Student: What surface does this antibody Fv cover on its target, 6705_t:CDS:1 from Diversispora?

Target, possibly one domain of the protein: MNNLITNINRTSIFPPSLSIEEAINLLNSNRSLQNCHGQMLCKILVAKECRRLGENNKMKIASAASYLWKESTSQEKSDYIDLSIRSFYS

Starting heavy chain (HC) and light chain (LC): VH: EVQLVQSGGGLVQPGRSLRLSCTASGFTSSLFLISWVRQAPGKGLEWVGFITSKFRGGTTEYAASVKGRFTISRDDSKSIAYLQMNSLKTEDTAVYYCTRNLGRPDYWGQGTLVTVSS VL: DVVMTQSPLSLPVTPGEPASISCRSSQSLEDSDGVSYLDWYLQKPGQSPQLLIYLTSKRHSGVPDRFSGSGSGTDFTLKISRVEAEDVGVYYCMQSTPLSPHTFGPGTKVDIK

This is the structural model for those sequences.
């Protein structure tokens, strides 16, 4: 847990390093979801970073994503909420 | 960059039909909802309708004032959206804008004048 | 359907002074996410409308920071901290509630005194 979170490159998570079209494509790939929330996009990007680090345990990835979201600032959350609303309702 | 270039329009008699085109460039138009908004001369903006991307089902929605008469379609292979206007009325006289939507219109075409007059 | 109103409908301004435009909706524009789906557009003379503010208070790319938006629920405000000559035109509010028809306010014409 702590080694995974410590090794995650936080600047690749906050703010989201996605173009609008990349975000739309990510959300289109997850079309089964009823509502898109900023936390959803954050979880996707954290999972991508975890896989880059060689972590594939879904429980560990979910825990890391939840922790990073919980610890993020209001501005960091707002960046994701804005991106998710724009990308989901495109 | 992002461009929406419109064509079509002109003067037509009531009861006739007209098709407007909107050609997109500078973005992957197949990913985006495309909408139409009109503006009667000297008046405000009125939403006409939209068509979603194929990834969201390609569904359409229309304002009550045009529903049943207007049809929005798209050809993603050509990056073109269309507004087919049937049974035109004098009240349909307006500048018609196509828009790219990102939750709301974020980029607009240059507008195309449609005049419906006897 | 959602009815949008604006006040004032005509706003003569002096360059360098602040300006404020009100927008009101017939029903709450707040969704379950706590976000109010209210956008602002400027149509300069002879031009297509351009997006200024979205989701109540967020500035669209390239919009100067003299433009700010605020409000919630049914009452919204666009402010220009110091009006410039290039700010003349018609300002429209629009509700962008998801999966419903968008509706525009009647517009506020901003012009130099």
């Amino acid at each position: 847990m702590n080694n995974l979170i410590t090794n995650i490159n936080r600047t690749s998570i906050f703010p989201p390093s996605l173009s609008i079209e990349e975000a739309i494509n990510l959300l289109n790939s997850n079309r089964s979801l009823q509502n898109c929330h900023g936390q959803m996009l954050c979880k996707i990007l954290v999972a991508k970073e975890c896989r880059r680090l060689g972590e594939n345990n879904k429980m560990k990835i979910a825990s890391a994503a939840s922790y990073l979201w919980k610890e993020s600032t209001s501005q960091e959350k707002s960046d994701y909420i804005d991106l998710s609303i724009r990308s989901f309702y495109s | 960059e992002v461009q929406l270039v419109q064509s079509g329009g002109g003067l037509v008699q009531p009861g006739r039909s007209l098709r407007l085109s909107c050609t997109a460039s500078g973005f992957t138009s197949s990913l985006f909802l495309i909408s139409w908004v009109r503006q009667a001369p000297g008046k405000g903006l009125e939403w006409v309708g939209f068509i979603t991307s194929k990834f969201r089902g390609g569904t359409t929605e229309y304002a009550a004032s045009v529903k049943g008469r207007f049809t929005i379609s798209r050809d993603d292979s050509k990056s073109i959206a269309y507004l087919q206007m049937n049974s035109l009325k004098t009240e349909d006289t307006a500048v018609y804008y196509c828009t790219r939507n990102l939750g709301r219109p974020d980029y607009w075409g240059q507008g195309t004048l449609v005049t419906v007059s006897s | 359907d959602v009815v949008m109103t604006q006040s004032p409908l005509s706003l003569p301004v002096t360059p360098g002074e602040p300006a404020s435009i009100s927008c009101r909706s017939s029903q709450s524009l707040e969704d379950s996410d706590g976000v109010s789906y209210l956008d602002w557009y400027l149509q300069k003379p002879g031009q297509s409308p351009q997006l200024l503010i979205y989701l109540t208070s967020k500035r669209h790319s390239g919009v100067p920071d003299r433009f700010s938006g605020s409000g919630s629920g049914t009452d919204f405000t666009l402010k220009i901290s110091r009006v410039e000559a290039e700010d003349v035109g018609v300002y429209y509010c629009m509700q962008s509630t998801p999966l419903s028809p968008h509706t525009f306010g009647p517009g506020t014409k901003v012009d130099i005194k």

Tutor: It covers a mostly helical patch: I20 to N28 on one side, and D82 through the target's C-terminal tail on the other. Numbering is sequential along each chain, and residues without HC or LC belong to the target. Every structure and outcome here is computed, not measured. Each round is compared with the working design, the best so far.

Student: Say we engineer LC L99F into the binder. Gain, loss, or no real change?

Tutor: No real change is predicted. This CDR-L3 leucine has no steady target contact. Phenylalanine reaches F88 and Y89, but the aromatic contact brings no clear benefit, so we keep the starting design.

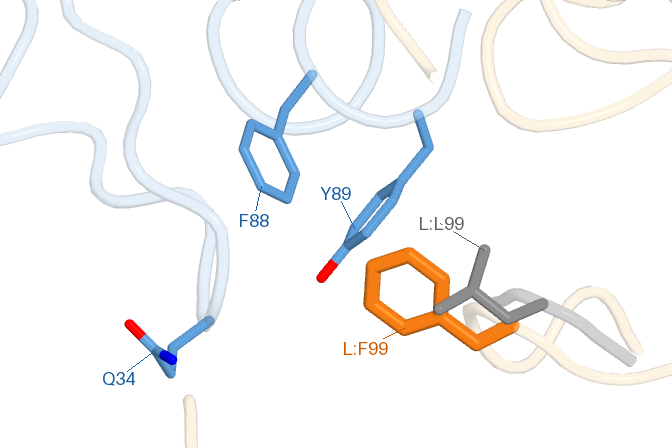
LC L99F near Q34, F88 and Y89, with the old side chain gray, the new one orange and target residues blue. Each close-up shows one of several predicted models, with close polar atoms joined by dashes; the description keeps to bonds found in a majority of the models.

Student: Is the HC G103F variant a stronger binder?

Tutor: No, it's predicted to be weaker. The CDR-H3 glycine makes a backbone hydrogen bond with Y89. Phenylalanine instead lies against I85 and Y89, and the pose shifts. New bonds form to S90 and D82, but HC L31 leaves N25 and HC L102 leaves I20 and R86. There is probably too little room for a ring.

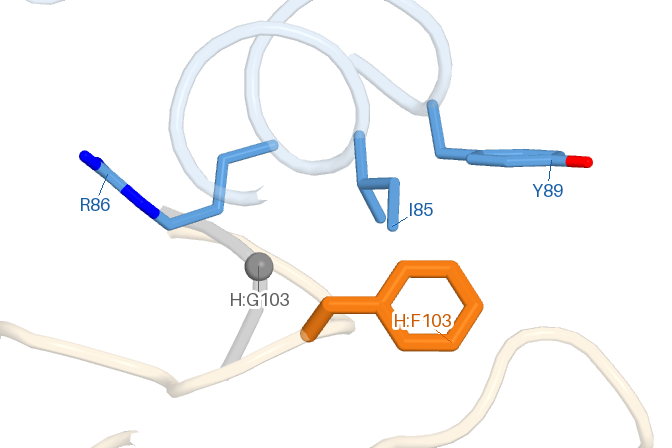
HC G103F with I85, R86 and Y89, the old binder overlaid on the new pose.

Student: Does HC T52R favour or disfavour binding?

Tutor: Neither, in the prediction. Threonine and arginine both lack steady target contact at this CDR-H2 position, so threonine stays.

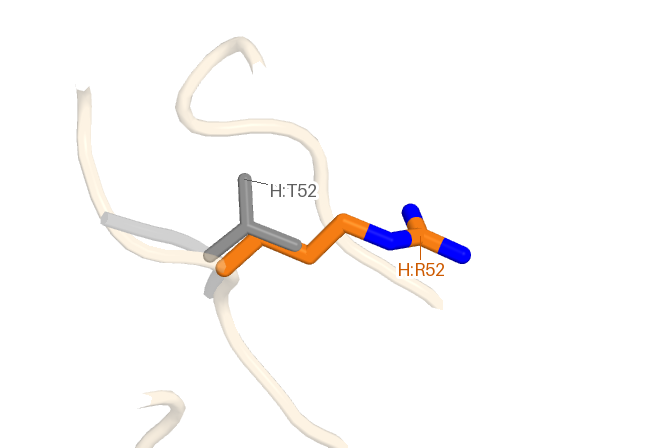
HC T52R, with no target residue near enough to draw.

Student: Does LC D33Q + K58R + L99F compromise recognition?

Tutor: No, predicted recognition improves, and this becomes the working design. In CDR-L1, LC D33 only grazes I85, whereas glutamine meets H37 and hydrogen-bonds to the G38 backbone. In CDR-L2, LC K58 rests against D82; arginine, with its broad charged tip, adds a salt bridge there and hydrogen bonds to S78. LC F99 reaches Y89. Since LC L99F was neutral alone, the polar contacts are likelier contributors, but we can't apportion credit.

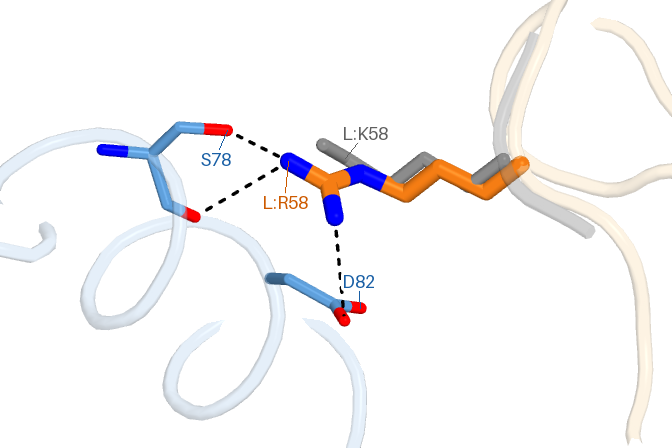
LC K58R with S78 and D82.

Student: Is HC T52R an upgrade on this new background?

Tutor: No, a predicted downgrade. Again neither side chain holds a steady contact with the target, so the contacts don't explain the drop.

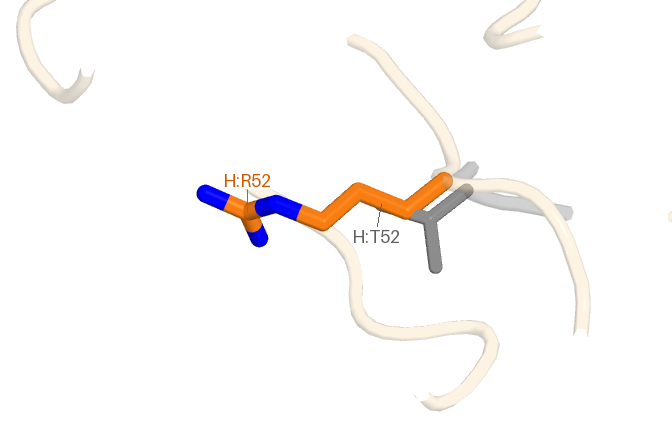
HC T52R, with no target residue within drawing range.

Student: How should HC L33Y + LC L55I rank against the working design?

Tutor: Below it in predicted binding. In CDR-H1, leucine only brushes S90, while tyrosine presses against it and makes a backbone hydrogen bond. LC 55, in CDR-L2, touches I85 either way. LC Q33 gains a bond to H37, but HC R56 loses its bond to N28, and LC R58 its bond to the S78 backbone. Either mutation could be responsible.

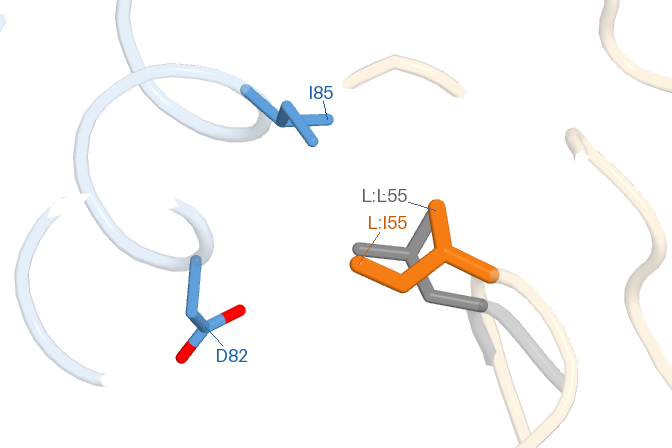
LC L55I with D82 and I85.

Student: Say we introduce HC F32Y. Gain, loss, or no real change?

Tutor: No real change is expected. The CDR-H1 ring stays against E21 and I24, and the added hydroxyl hydrogen-bonds to E21. HC R56 loses its N28 bond, perhaps offsetting that. We keep phenylalanine.

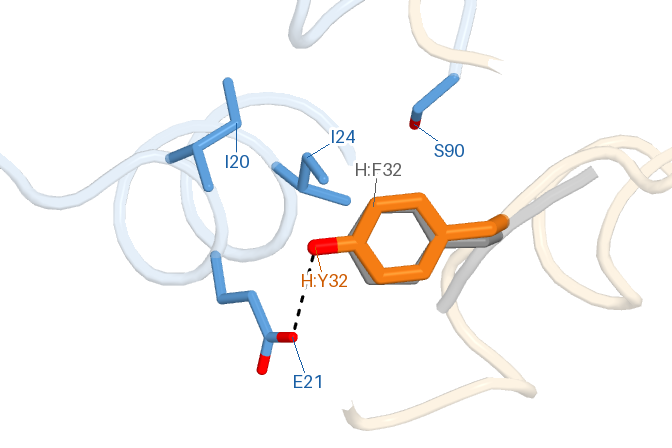
HC F32Y with I20, E21, I24 and S90.

Student: Is HC T28N + HC R56L + LC Y54W a stronger binder?

Tutor: No, it's predicted to be far weaker, with no reliable placement on the target. In the working design, HC T28 in CDR-H1 hydrogen-bonds to E21, and framework residue LC Y54 to D82. HC R56 in CDR-H2 bonds to N28 and the backbone of S87 and F88. Leucine's side chain cannot do that, but all three mutations remain suspects.

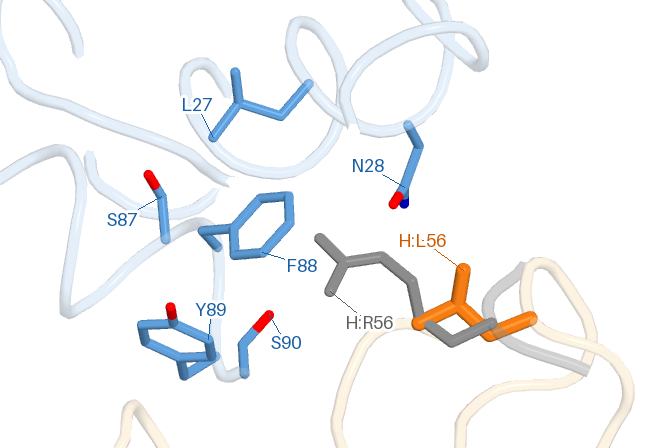
HC R56L overlaid on the earlier pose, with L27, N28 and S87 to S90.

Student: Does LC Q33D + Y37L favour or disfavour binding?

Tutor: It disfavours binding in the model. Aspartate bonds to H37 and touches I81, but lacks glutamine's donor group for the G38 backbone. Leucine at LC 37, also in CDR-L1, retains tyrosine's contact with I85. LC R58 gains a salt bridge to D79, while LC F99 loses Y89. The lost contacts may matter more, though neither mutation is isolated.

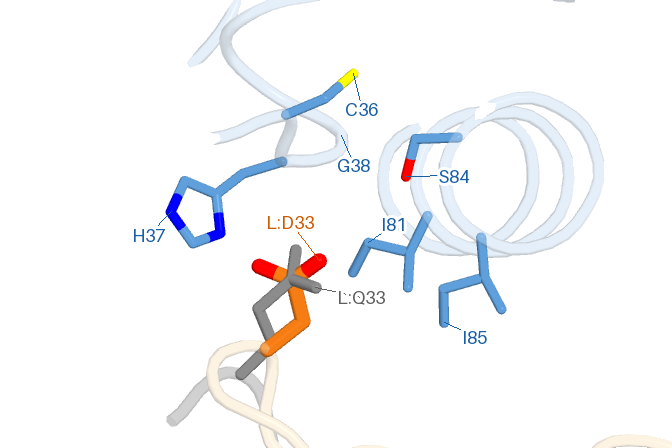
LC Q33D with H37, G38, I81 and neighbouring target residues.

Student: Does LC Y54S compromise recognition?

Tutor: No, predicted recognition is about the same. Tyrosine bonds to D82 and leans against D82 and R86, whereas serine scarcely reaches D82. Elsewhere, LC R58 gains D79 and HC L33 gains S90, while contacts with N28, I85 and Y89 are lost. The ring seems dispensable, but the working design stays as it is.

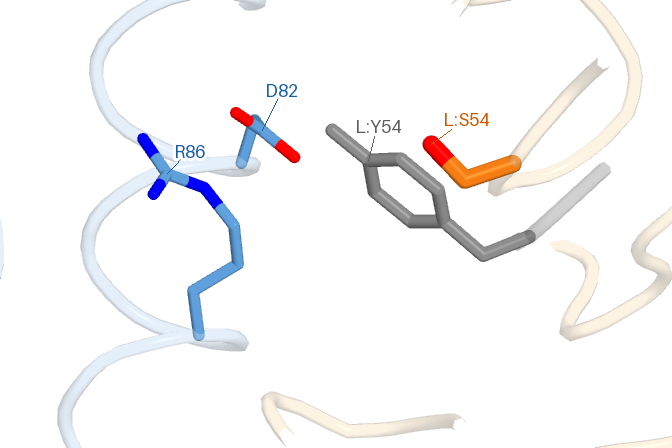
LC Y54S with D82 and R86.

Student: Is HC G103K + LC Y54R an upgrade?

Tutor: No, a large predicted downgrade. Lysine touches Y89 without glycine's backbone bond. Arginine replaces tyrosine's hydrogen bond to D82 with a salt bridge, but puts positive charge beside R86. As with HC G103F, HC L31 leaves N25 and HC L102 leaves I20 and R86. That suggests crowding at HC 103, possibly compounded by repulsion.

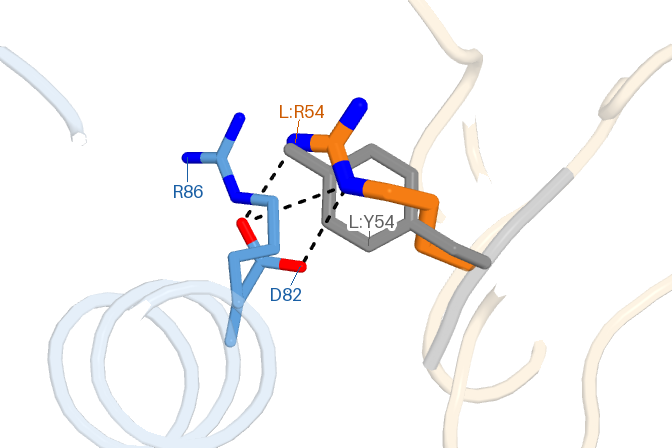
LC Y54R with D82 and R86, the old binder overlaid on the new pose.

Student: Where should HC R56Y + LC Y54D rank?

Tutor: Far below the working design in predicted binding, and no dependable pose emerges. Tyrosine probably cannot reproduce arginine's bonds to N28, S87 and F88. Aspartate also puts negative charge where LC Y54 bonded to acidic D82. Either could hurt.

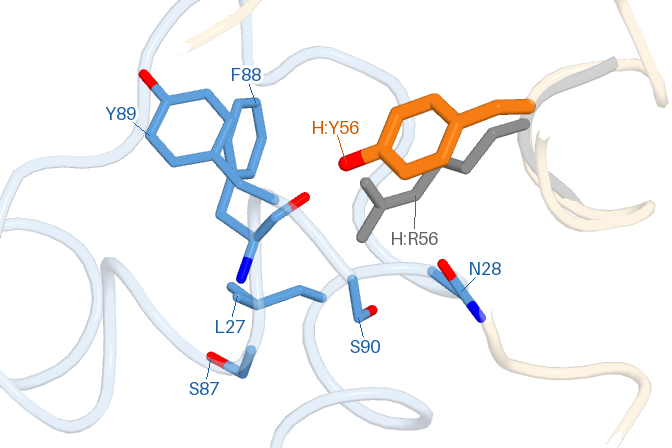
HC R56Y overlaid on the earlier pose, with L27, N28 and S87 to S90.

Student: Suppose we make HC L31V. Gain, loss, or no real change?

Tutor: A large predicted loss, leaving the pose uncertain. This CDR-H1 leucine lies across E21, I24 and N25. Valine is hydrophobic too, but shorter and branched nearer the backbone, so it probably can't span that stretch of helix.

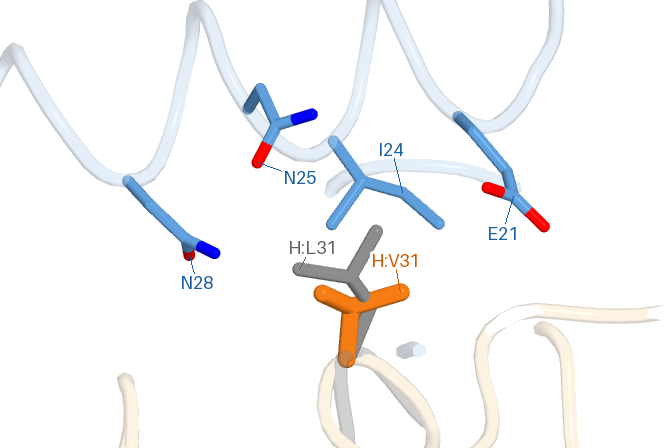
HC L31V overlaid on the earlier pose, with E21, I24, N25 and N28.

Student: Is the HC L102T variant a stronger binder?

Tutor: Yes, it's predicted to be stronger, and we carry it forward. In CDR-H3, leucine touches I20 and R86, while threonine keeps only R86. HC F32 now reaches I20, HC R56 bonds to the S90 backbone, and LC Y54 bonds to R86, although some contact with F88 and Y89 goes. The smaller residue may let its neighbours settle better.

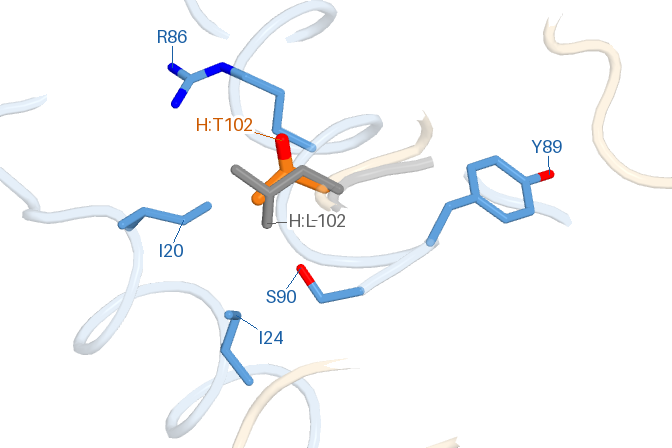
HC L102T with I20, I24, R86, Y89 and S90.

Student: With that threonine in place, does HC L31V favour or disfavour binding?

Tutor: It strongly disfavours predicted binding. Valine keeps I24 but loses E21 and N25, and HC R56 loses its bonds to N28, S87 and S90. Regained contacts with I20, F88 and Y89 don't compensate. Leucine's reach again seems important.

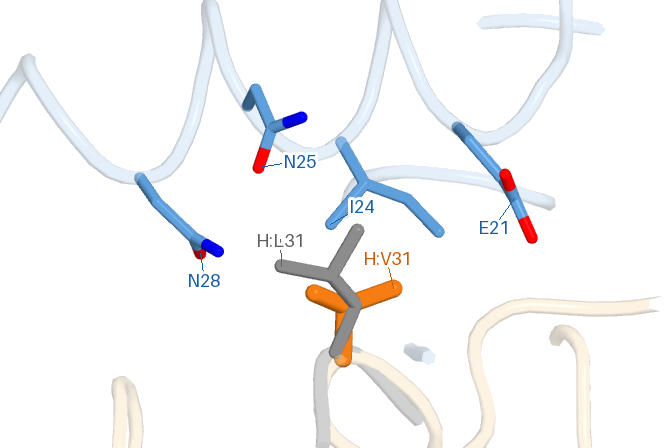
HC L31V with E21, I24, N25 and N28.

Student: Does LC Y37R + Y54P compromise recognition?

Tutor: No, recognition is predicted to improve, making this the working design. Arginine keeps tyrosine's contact with I85, and is long enough to lie against Y89 and hydrogen-bond to it. Proline gives up LC Y54's contacts with D82 and R86. HC L33 gains Y89 and HC S53 bonds to S90, while HC G103 loses its Y89 bond. A better hold on the tail may explain the gain, but it belongs to the pair.

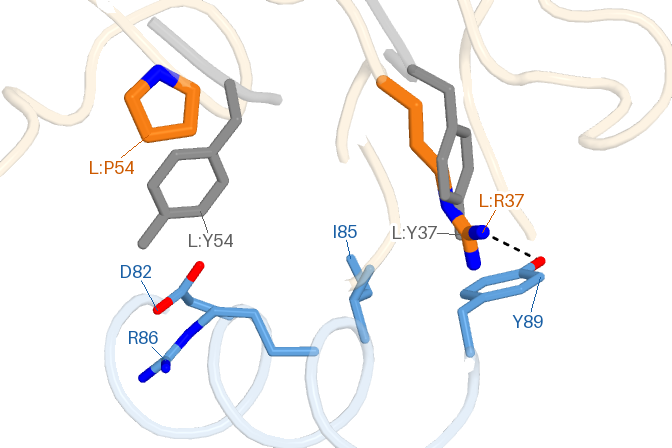
LC Y37R + Y54P with D82, I85, R86 and Y89.

Student: Is HC R56L + LC L55R an upgrade?

Tutor: No, a large predicted downgrade, without a trustworthy pose. HC R56 was bonding to N28, S87, F88 and S90, and LC L55 lay against D82 and I85. Removing those hydrogen-bond donors could be costly, as could placing a charge beside I85.

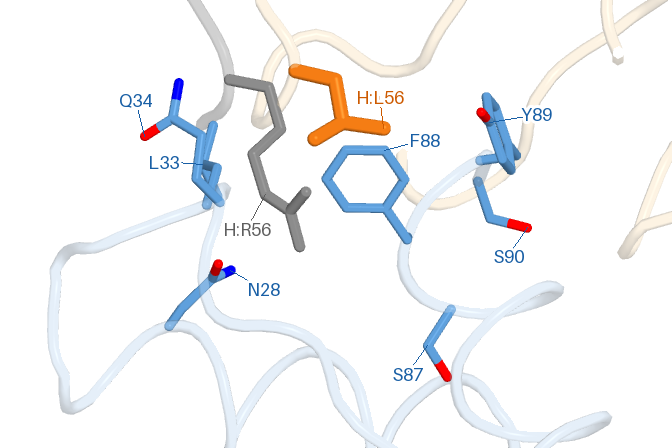
HC R56L with target residues N28, L33, Q34 and S87 to S90.

Student: Which design comes out best overall?

Tutor: The one carrying HC L102T and LC D33Q + Y37R + Y54P + K58R + L99F. It is predicted to bind far better than the start, with a confidently modelled interface.

Its sequences: VH: EVQLVQSGGGLVQPGRSLRLSCTASGFTSSLFLISWVRQAPGKGLEWVGFITSKFRGGTTEYAASVKGRFTISRDDSKSIAYLQMNSLKTEDTAVYYCTRNTGRPDYWGQGTLVTVSS VL: DVVMTQSPLSLPVTPGEPASISCRSSQSLEDSQGVSRLDWYLQKPGQSPQLLIPLTSRRHSGVPDRFSGSGSGTDFTLKISRVEAEDVGVYYCMQSTPFSPHTFGPGTKVDIK

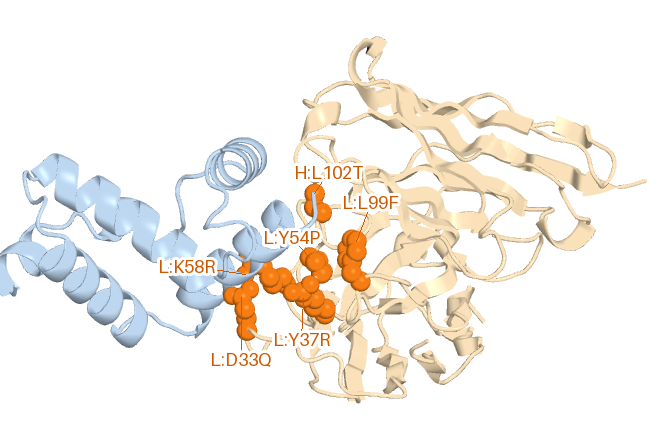
The final complex, with the target pale blue, the binder pale orange and side chains that differ from the start as orange spheres.

Student: So what does this target want from a binder?

Tutor: On the I20 to N25 helix, the predictions favour leucine at HC 31 and an aromatic ring at HC 32, with HC T28 bonding to E21. In CDR-H3 they favour small residues: threonine at HC 102 and glycine at HC 103.

Elsewhere they favour long hydrogen-bond donors: HC R56 for N28 and the tail, LC R37 for Y89, LC Q33 for the G38 backbone, and LC R58 for S78 and the acidic D79 and D82. Those preferences all rest on combined mutations. LC L55 covers I85, while LC 54 needs no target contact of its own.

The predictions argue against shortening HC L31, adding bulk at HC 103, or putting arginine at HC 52. More tentatively, avoid charge at LC 54 or LC 55, and keep HC R56, since every variant that replaces it loses a reliable pose.